The target was the HalOD1 output domain-containing protein from Halomicrobium.

Target sequence: MEDRQPITQRVVRAVASQTESDPLELPPLGRAVDVDALDKVEEISGETTVQFDYAGHTITVHDDETIDLLRSSDHGVQA

Starting antibody Fv, with heavy (H:) and light (L:) chains each numbered sequentially: VH: EVQLVQSGAEVKKPGESLKISCKGSGYTFTNYYIGWVRQMPGKGLEWMGIIDPESSNARYSPSFQGQVTISADKSISTAYLQWSSLKASDTAMYYCARVDGADLALPFWGQGTLVTVSS VL: DIQMTQSPSSLSASVGDRVTITCRASQSIGNELNWYQQKPGKAPKLLIYAASKLQSGVPSRFSGSGSGTDFTLTISSLQPEDFATYYCQQTFEYPLTFGQGTKVEVK

This is the structural model for those sequences.
């Protein structure tokens, strides 16, 4: 358990992968979300999600630590 | 236990090359960034840059861009700081630190490597 | 780049004093501000992250406050082990710049 990649790092790497960019080219995640709250998402019981905007995407992180990305740029969709 | 162990002190002459190391243990090395911080004698802390050990891509402070190379070898859980030609002004303590998640805080530091460059 | 300016550069204090150190950012950085303590010959130690959150194992006499451009580190009752140099660091954007430091010395 202690040796798992932090959810915050997985979010940054997922967005970087979606945009075919380097994680270090993205803005720091902490300006978009409370990183402590995100790091502890698995401790929140059922049906709870954390949603925020980051680097042109709407990010949804679920209590099972799955990450949904919705690109908001060309389609004008907000989640 | 998370540990960052740096290579030993160096005494060099101007114009020489140098590569110092920072070995991480007690965690999965590729899950966290490694940052480098310089402290010149009697001076404050200076952020030099950061590396993602998974990709080996680095990002530098503008003050250090082109002056040093930050690299990593994930197969041995080690990050490096390298100069191709040292200057006397490179005399300083150099710290590596593990970046703890995306908040970019530095809760884990190496012990430092003192680099002395003199004629 | 975001410049971080600490005040004062140094101060003299006695055990038991309330000590206040300030840090000002050249632009708004929200709460993306960390504080570190460093003693001679030692690596820095993280005290406060996200402006006000106390790092695990750090005594509760340390507290951080502020947002935007103006931040404060407070030591409510200075102890002998608190004589050190303190640094702020912004984490709002790269490069992750430090303040120049504040040395807390024995009066």

All structures were computer models, and every effect on binding was predicted from them rather than measured.

## Mutant 1: light-chain loops

L:Glu32Tyr with L:Tyr94Leu greatly reduced predicted binding relative to the starting design, the first reference. On the target (residues unprefixed), L:Tyr32 hydrogen-bonded to the Gly30 backbone and reached Arg31, but L:Leu94 gave up the tyrosine's contact with Pro28. Either substitution could have been responsible.

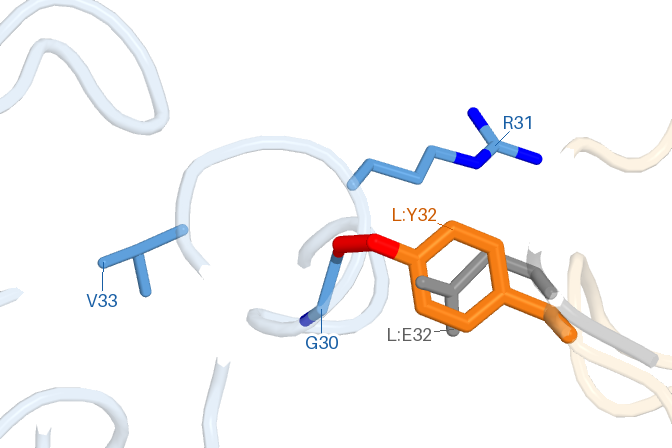
L:Glu32Tyr beside Gly30, Arg31 and Val33, with the old side chain gray, the new one orange and target residues blue. The close-ups each come from a single predicted structure, whose polar contacts are dashed; the text goes by what most predictions agree on, which may be fewer bonds.

## Mutant 2: beside two aspartates

Predicted binding was reduced by L:Lys53His. The lysine had formed salt bridges with Asp34 and Asp36, whereas histidine only rested against Asp36. A shorter, mostly neutral side chain probably suited this acidic patch less well.

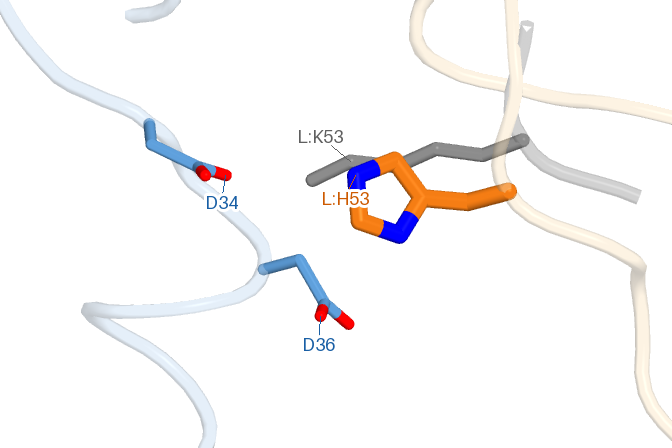
L:Lys53His with Asp34 and Asp36.

## Mutant 3: one change per chain

Together, H:Asn57Lys and L:Glu32Met improved predicted binding, and this mutant became the reference. H:Lys57 lost the asparagine's hydrogen bond to Asp22 but kept a positive side chain against that acid. L:Met32 extended the contact from Gly30 to Arg31. Electrostatics and packing may both have helped; their shares were not separated.

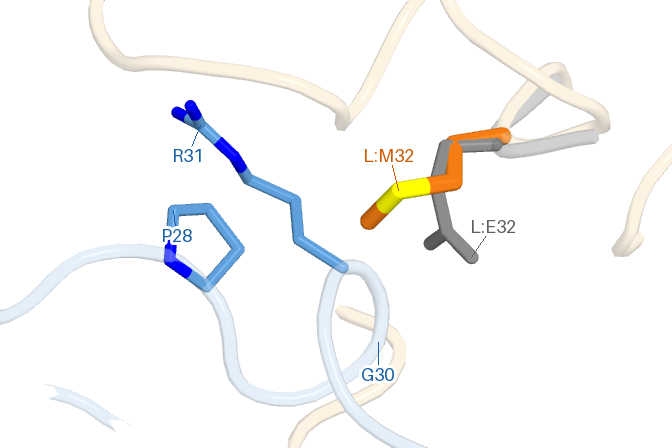
L:Glu32Met near Pro28, Gly30 and Arg31.

## Mutant 4: two aromatic positions

Combining L:Tyr49Asn and L:Phe92Glu reduced predicted binding. L:Asn49 lost the tyrosine's hydrogen bond and packing with Asp36, while L:Glu92 traded a backbone hydrogen bond to Arg31 for a salt bridge. The new ion pair apparently did not compensate for the losses.

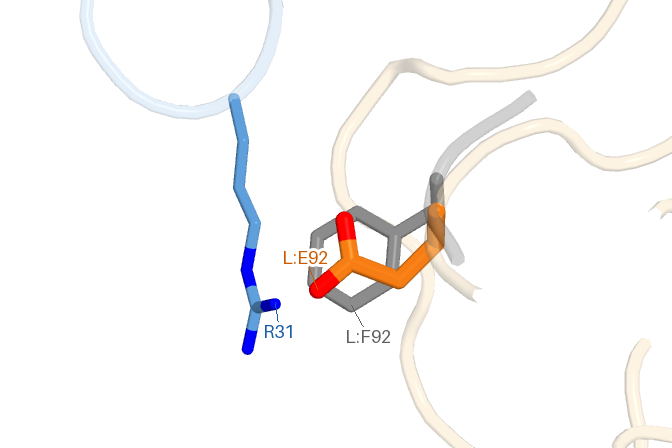
L:Phe92Glu beside Arg31.

## Mutant 5: two hydroxyl groups

H:Tyr33Phe with L:Thr91Gln left predicted binding essentially unchanged. H:Phe33 could not hydrogen-bond to Gln9, but its ring still met Gln9 and Leu24 and also reached Pro23. Nearby binder backbone groups bonded to Gln9, perhaps standing in for the hydroxyl. L:Gln91, like the threonine, only grazed Pro28.

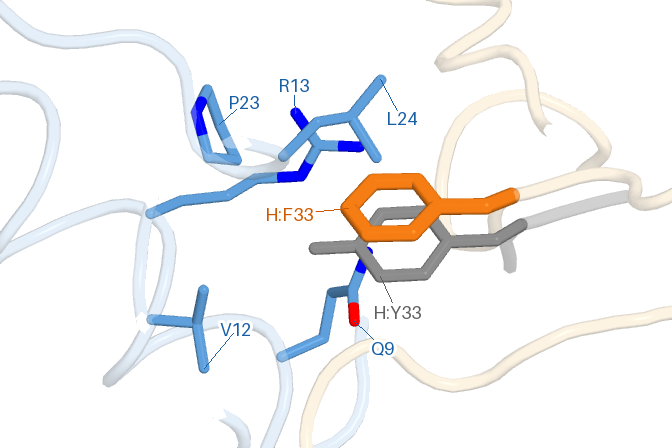
H:Tyr33Phe among Gln9, Val12, Arg13, Pro23 and Leu24.

## Mutant 6: the third loops

The pair H:Ala102Met and L:Tyr94Phe reduced predicted binding. Alanine had touched Leu29; methionine spread across Thr8, Leu29, Gly30 and Val33 through Val35 to Leu38. L:Phe94, however, lost contact with Pro28. That loss, or crowding by the methionine, may have outweighed the broader packing.

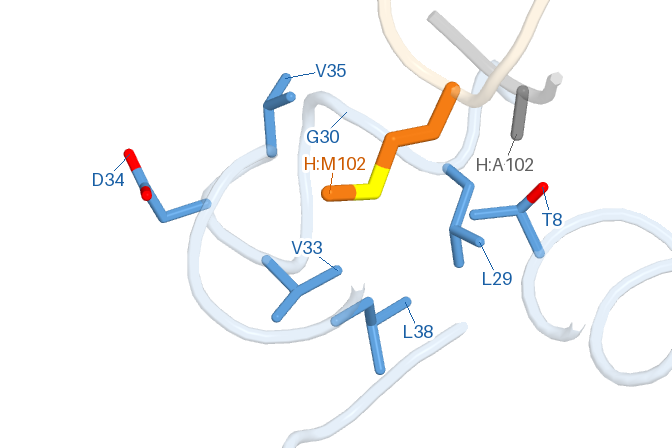
H:Ala102Met among Thr8, Leu29, Gly30, Val33, Asp34, Val35 and Leu38.

## Mutant 7: near Pro6 and Arg31

Predicted binding fell with H:Tyr32Arg and L:Phe92Leu. H:Arg32 stayed against Pro6 and added a backbone hydrogen bond to Gln9, while L:Leu92 touched Arg31 without the former backbone bond. Aromatic rings stack well on proline and arginine, so removing either could have been costly.

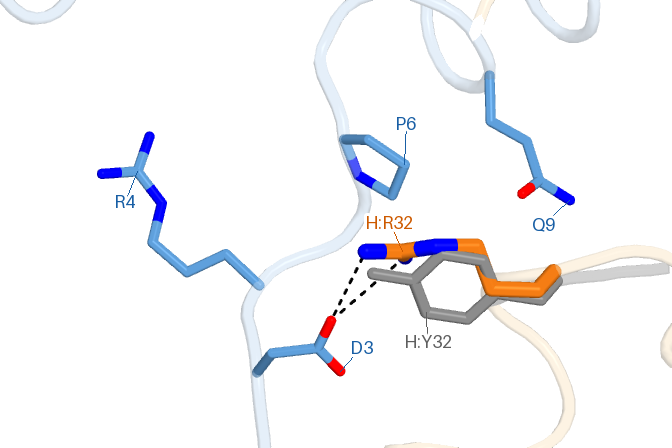
H:Tyr32Arg near Asp3, Arg4, Pro6 and Gln9.

## Mutant 8: around Arg13 and Leu24

With H:Tyr33Arg, H:Glu54Asp and H:Ser55Asn, predicted binding was about the same. H:Arg33 kept Leu24 but lost Gln9, H:Asp54 remained against Arg13, and H:Asn55 lost the serine's hydrogen bond to Asp22. New contacts with Gly30 and Val35 elsewhere may have offset these losses.

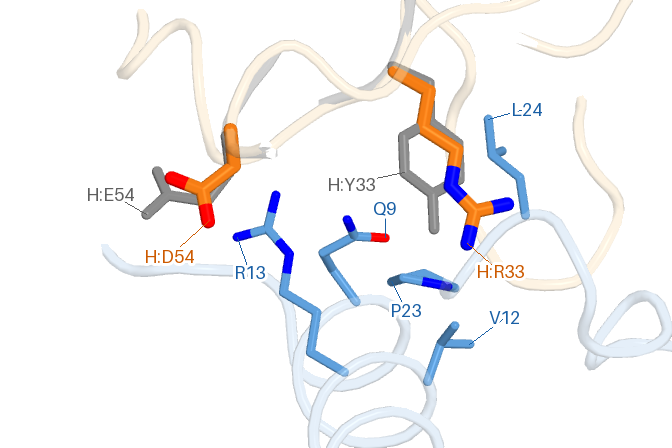
H:Tyr33Arg and H:Glu54Asp near Gln9, Val12, Arg13, Pro23 and Leu24.

## Mutant 9: beside Gly30

L:Met32Phe alone caused a large reduction in predicted binding. Both side chains lay against Gly30 and Arg31, so the contacts did not explain it. Together with the tyrosine in mutant 1, the result suggested that a rigid ring fitted here less well than a flexible chain.

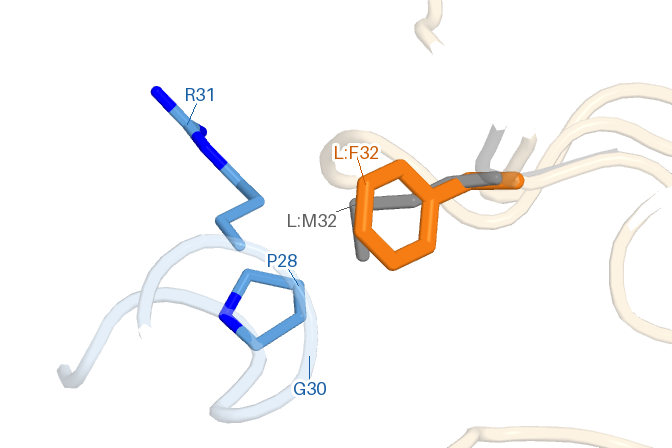
L:Met32Phe near Pro28, Gly30 and Arg31.

## Mutant 10: a framework position

Predicted binding improved with L:Tyr49Arg, which was carried into the new reference. Arginine lost the tyrosine's hydrogen bond and packing with Asp36 and made no persistent contact of its own. Longer-range attraction to the acidic patch was a plausible cause, and one unavailable to the neutral asparagine of mutant 4.

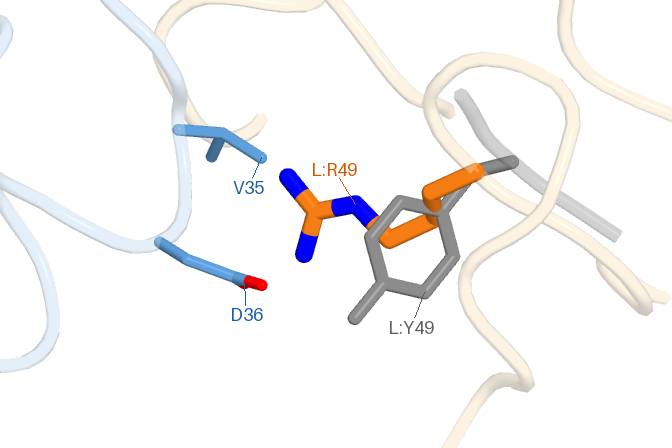
L:Tyr49Arg near Val35 and Asp36.

## Mutant 11: the first heavy-chain loop

H:Thr30Ala made no appreciable difference to predicted binding. The hydrogen bond to Arg13 came from the binder's backbone and survived, so the threonine side chain appeared dispensable.

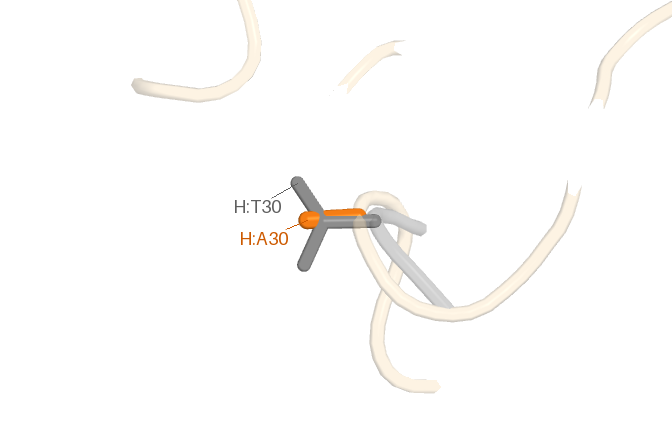
H:Thr30Ala, with no target residue close enough to be drawn.

## Mutant 12: the base of CDR-H3

On its own, H:Val99Arg sharply reduced predicted binding. Valine had made no steady target contact; arginine hydrogen-bonded to Gln9, while H:Ser55 lost its bond to Asp22. The long, charged side chain may have been hard to accommodate in the loop as it stood.

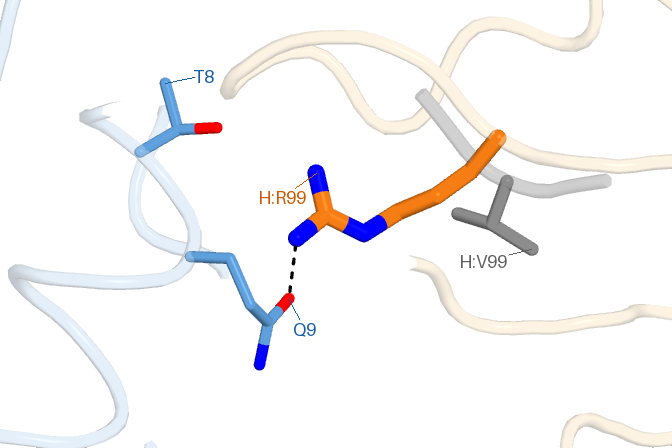
H:Val99Arg beside Thr8 and Gln9.

## Mutant 13: toward the target's N-terminus

H:Asn31Tyr with H:Val99Arg also reduced predicted binding, though less severely than the arginine alone. H:Tyr31 lay along Arg4 and Gln5, giving up the asparagine's hydrogen bond to Gln5 and contact with Pro6. H:Arg99 now bonded to both Thr8 and Gln9, and L:Arg49 formed a salt bridge with Asp36, which may have softened the penalty.

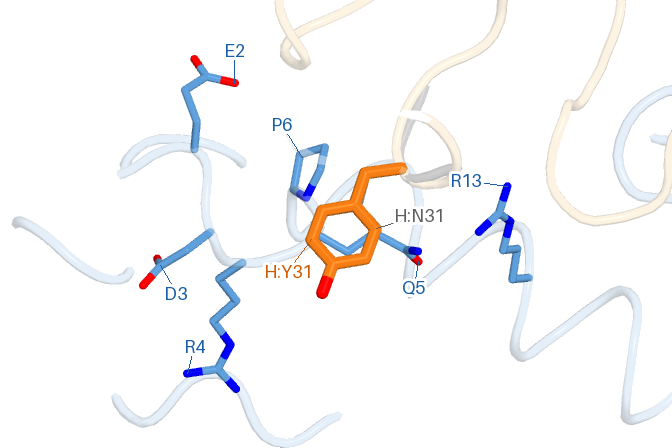
H:Asn31Tyr near target residues Glu2 through Pro6 and Arg13.

## Mutant 14: a leucine isomer

A large drop in predicted binding followed H:Leu104Ile. Leucine had fitted against Pro28, which isoleucine scarcely reached, and binder contacts with Arg13 and Asp22 also disappeared. Since the isomers are similarly hydrophobic, the position of the branch probably mattered.

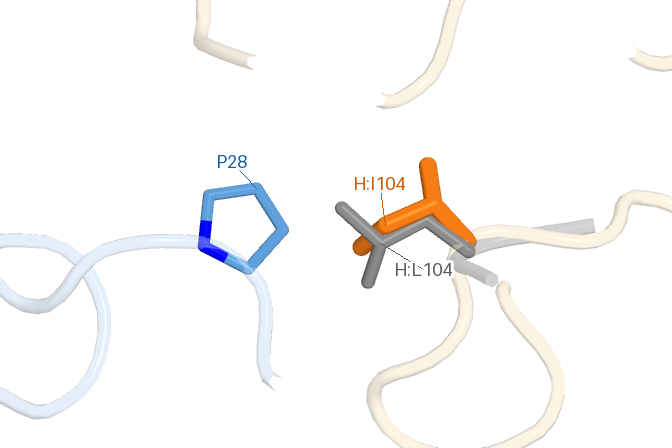
H:Leu104Ile beside Pro28.

## Mutant 15: three separate loops

Predicted binding was greatly reduced by H:Ser55Asn, H:Val99Arg and L:Asn31Arg together. H:Asn55 lost the hydrogen bond to Asp22, H:Arg99 bonded to Gln9, and L:Arg31 only brushed Asp34, as the asparagine had. The outcome resembled that of H:Val99Arg alone, with no sign of rescue.

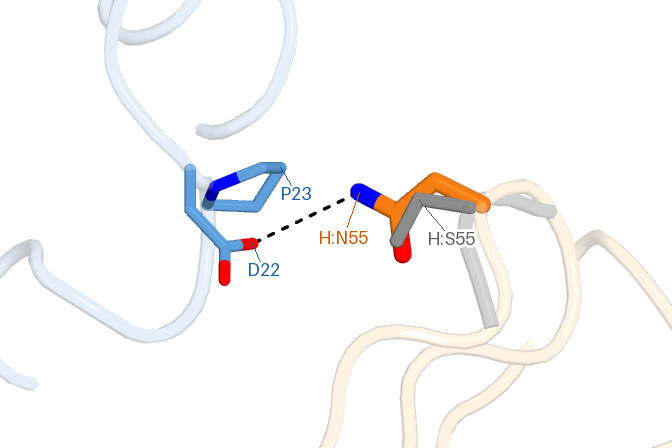
H:Ser55Asn near Asp22 and Pro23.

## Mutant 16: around Pro6 and Thr8

The combination of H:Asn31Tyr, H:Val99Arg and H:Gly101Ser improved predicted binding and became the reference. H:Tyr31 and H:Arg99 made the same contacts as in mutant 13. Whereas glycine had hardly touched Thr8, H:Ser101 met Pro6, formed a backbone hydrogen bond to Thr8 and hydrogen-bonded to Asp39. Its neighbor H:Ala102 left Leu29 and Gly30 and gained Asp39.

Only the serine distinguished this mutant from mutant 13, so it turned a loss into a gain in this background, perhaps by anchoring the loop. It was never tested alone.

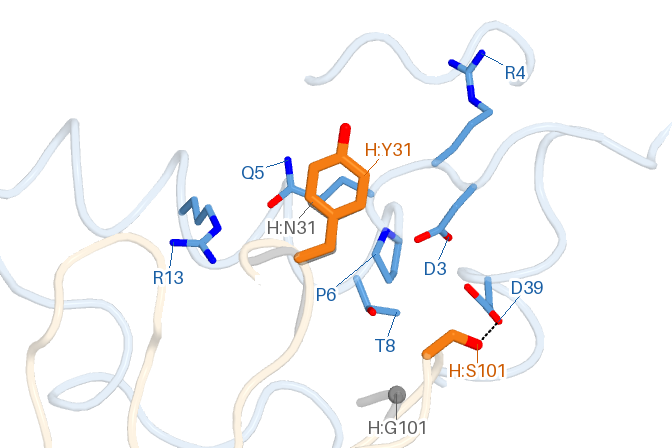
H:Asn31Tyr and H:Gly101Ser near Arg4, Gln5, Pro6, Thr8 and Asp39.

## Mutant 17: two small polar residues

H:Tyr27Ser with H:Glu54Thr reduced predicted binding. Neither residue at H:27 made steady target contact, and H:Thr54 gained a hydrogen bond to Arg13, but H:Ala102 lost Val35 and Asp39. Removing a negative charge near Arg13, or a ring that supported its own loop, might have been the cause.

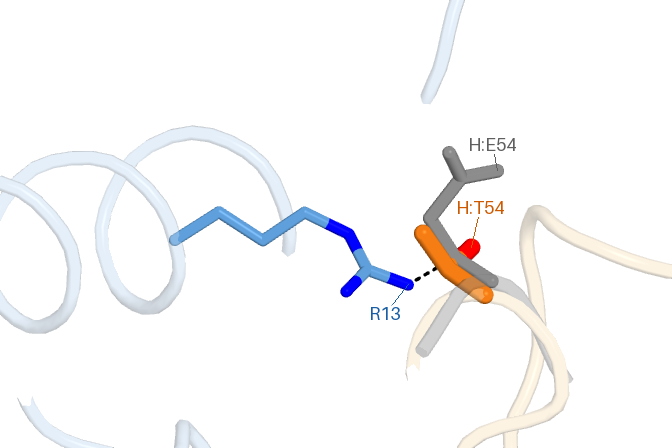
H:Glu54Thr beside Arg13.

## What the predictions favored

Mutant 16 was the best design overall, with predicted binding greatly improved over the start and a confidently modelled interface. It carried H:Asn31Tyr, H:Asn57Lys, H:Val99Arg, H:Gly101Ser, L:Glu32Met and L:Tyr49Arg.

Final sequence: VH: EVQLVQSGAEVKKPGESLKISCKGSGYTFTYYYIGWVRQMPGKGLEWMGIIDPESSKARYSPSFQGQVTISADKSISTAYLQWSSLKASDTAMYYCARRDSADLALPFWGQGTLVTVSS VL: DIQMTQSPSSLSASVGDRVTITCRASQSIGNMLNWYQQKPGKAPKLLIRAASKLQSGVPSRFSGSGSGTDFTLTISSLQPEDFATYYCQQTFEYPLTFGQGTKVEVK

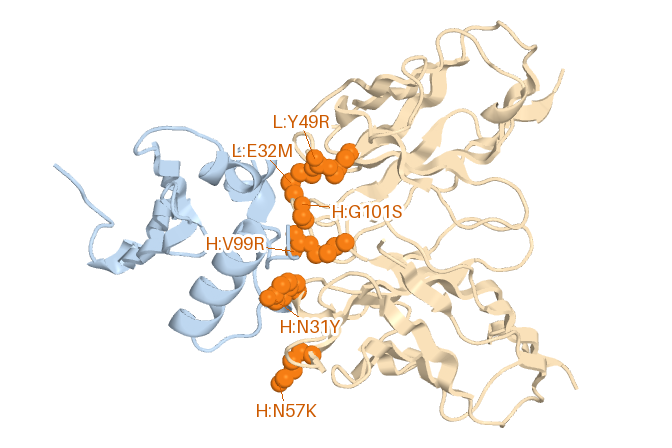
The final complex, with the target pale blue, the binder pale orange and side chains that differ from the start as orange spheres.

The predictions favored positive side chains at L:49 and L:53, facing Asp36, and retained lysine at H:57 beside Asp22. The target's arginines were met by acids, H:Asp52 at Arg13 and L:Glu93 at Arg31, although neither acid was varied.

At the nonpolar contacts, they favored leucine at H:104 against Pro28 and flexible methionine at L:32 over Gly30 and Arg31. Aromatic residues at H:32, L:92 and L:94 appeared worth keeping, though they were replaced only in combinations. H:Tyr33, H:Ile50 and H:Arg59 surrounded Leu24, with H:33 tolerating change in the combinations tried.

Around Thr8, Gln9 and Asp39, the preferred arrangement was a small hydrogen-bonding serine at H:101 together with H:Arg99 and H:Tyr31. The models argued against H:Arg99 without that serine, a ring at L:32, isoleucine at H:104 and histidine at L:53.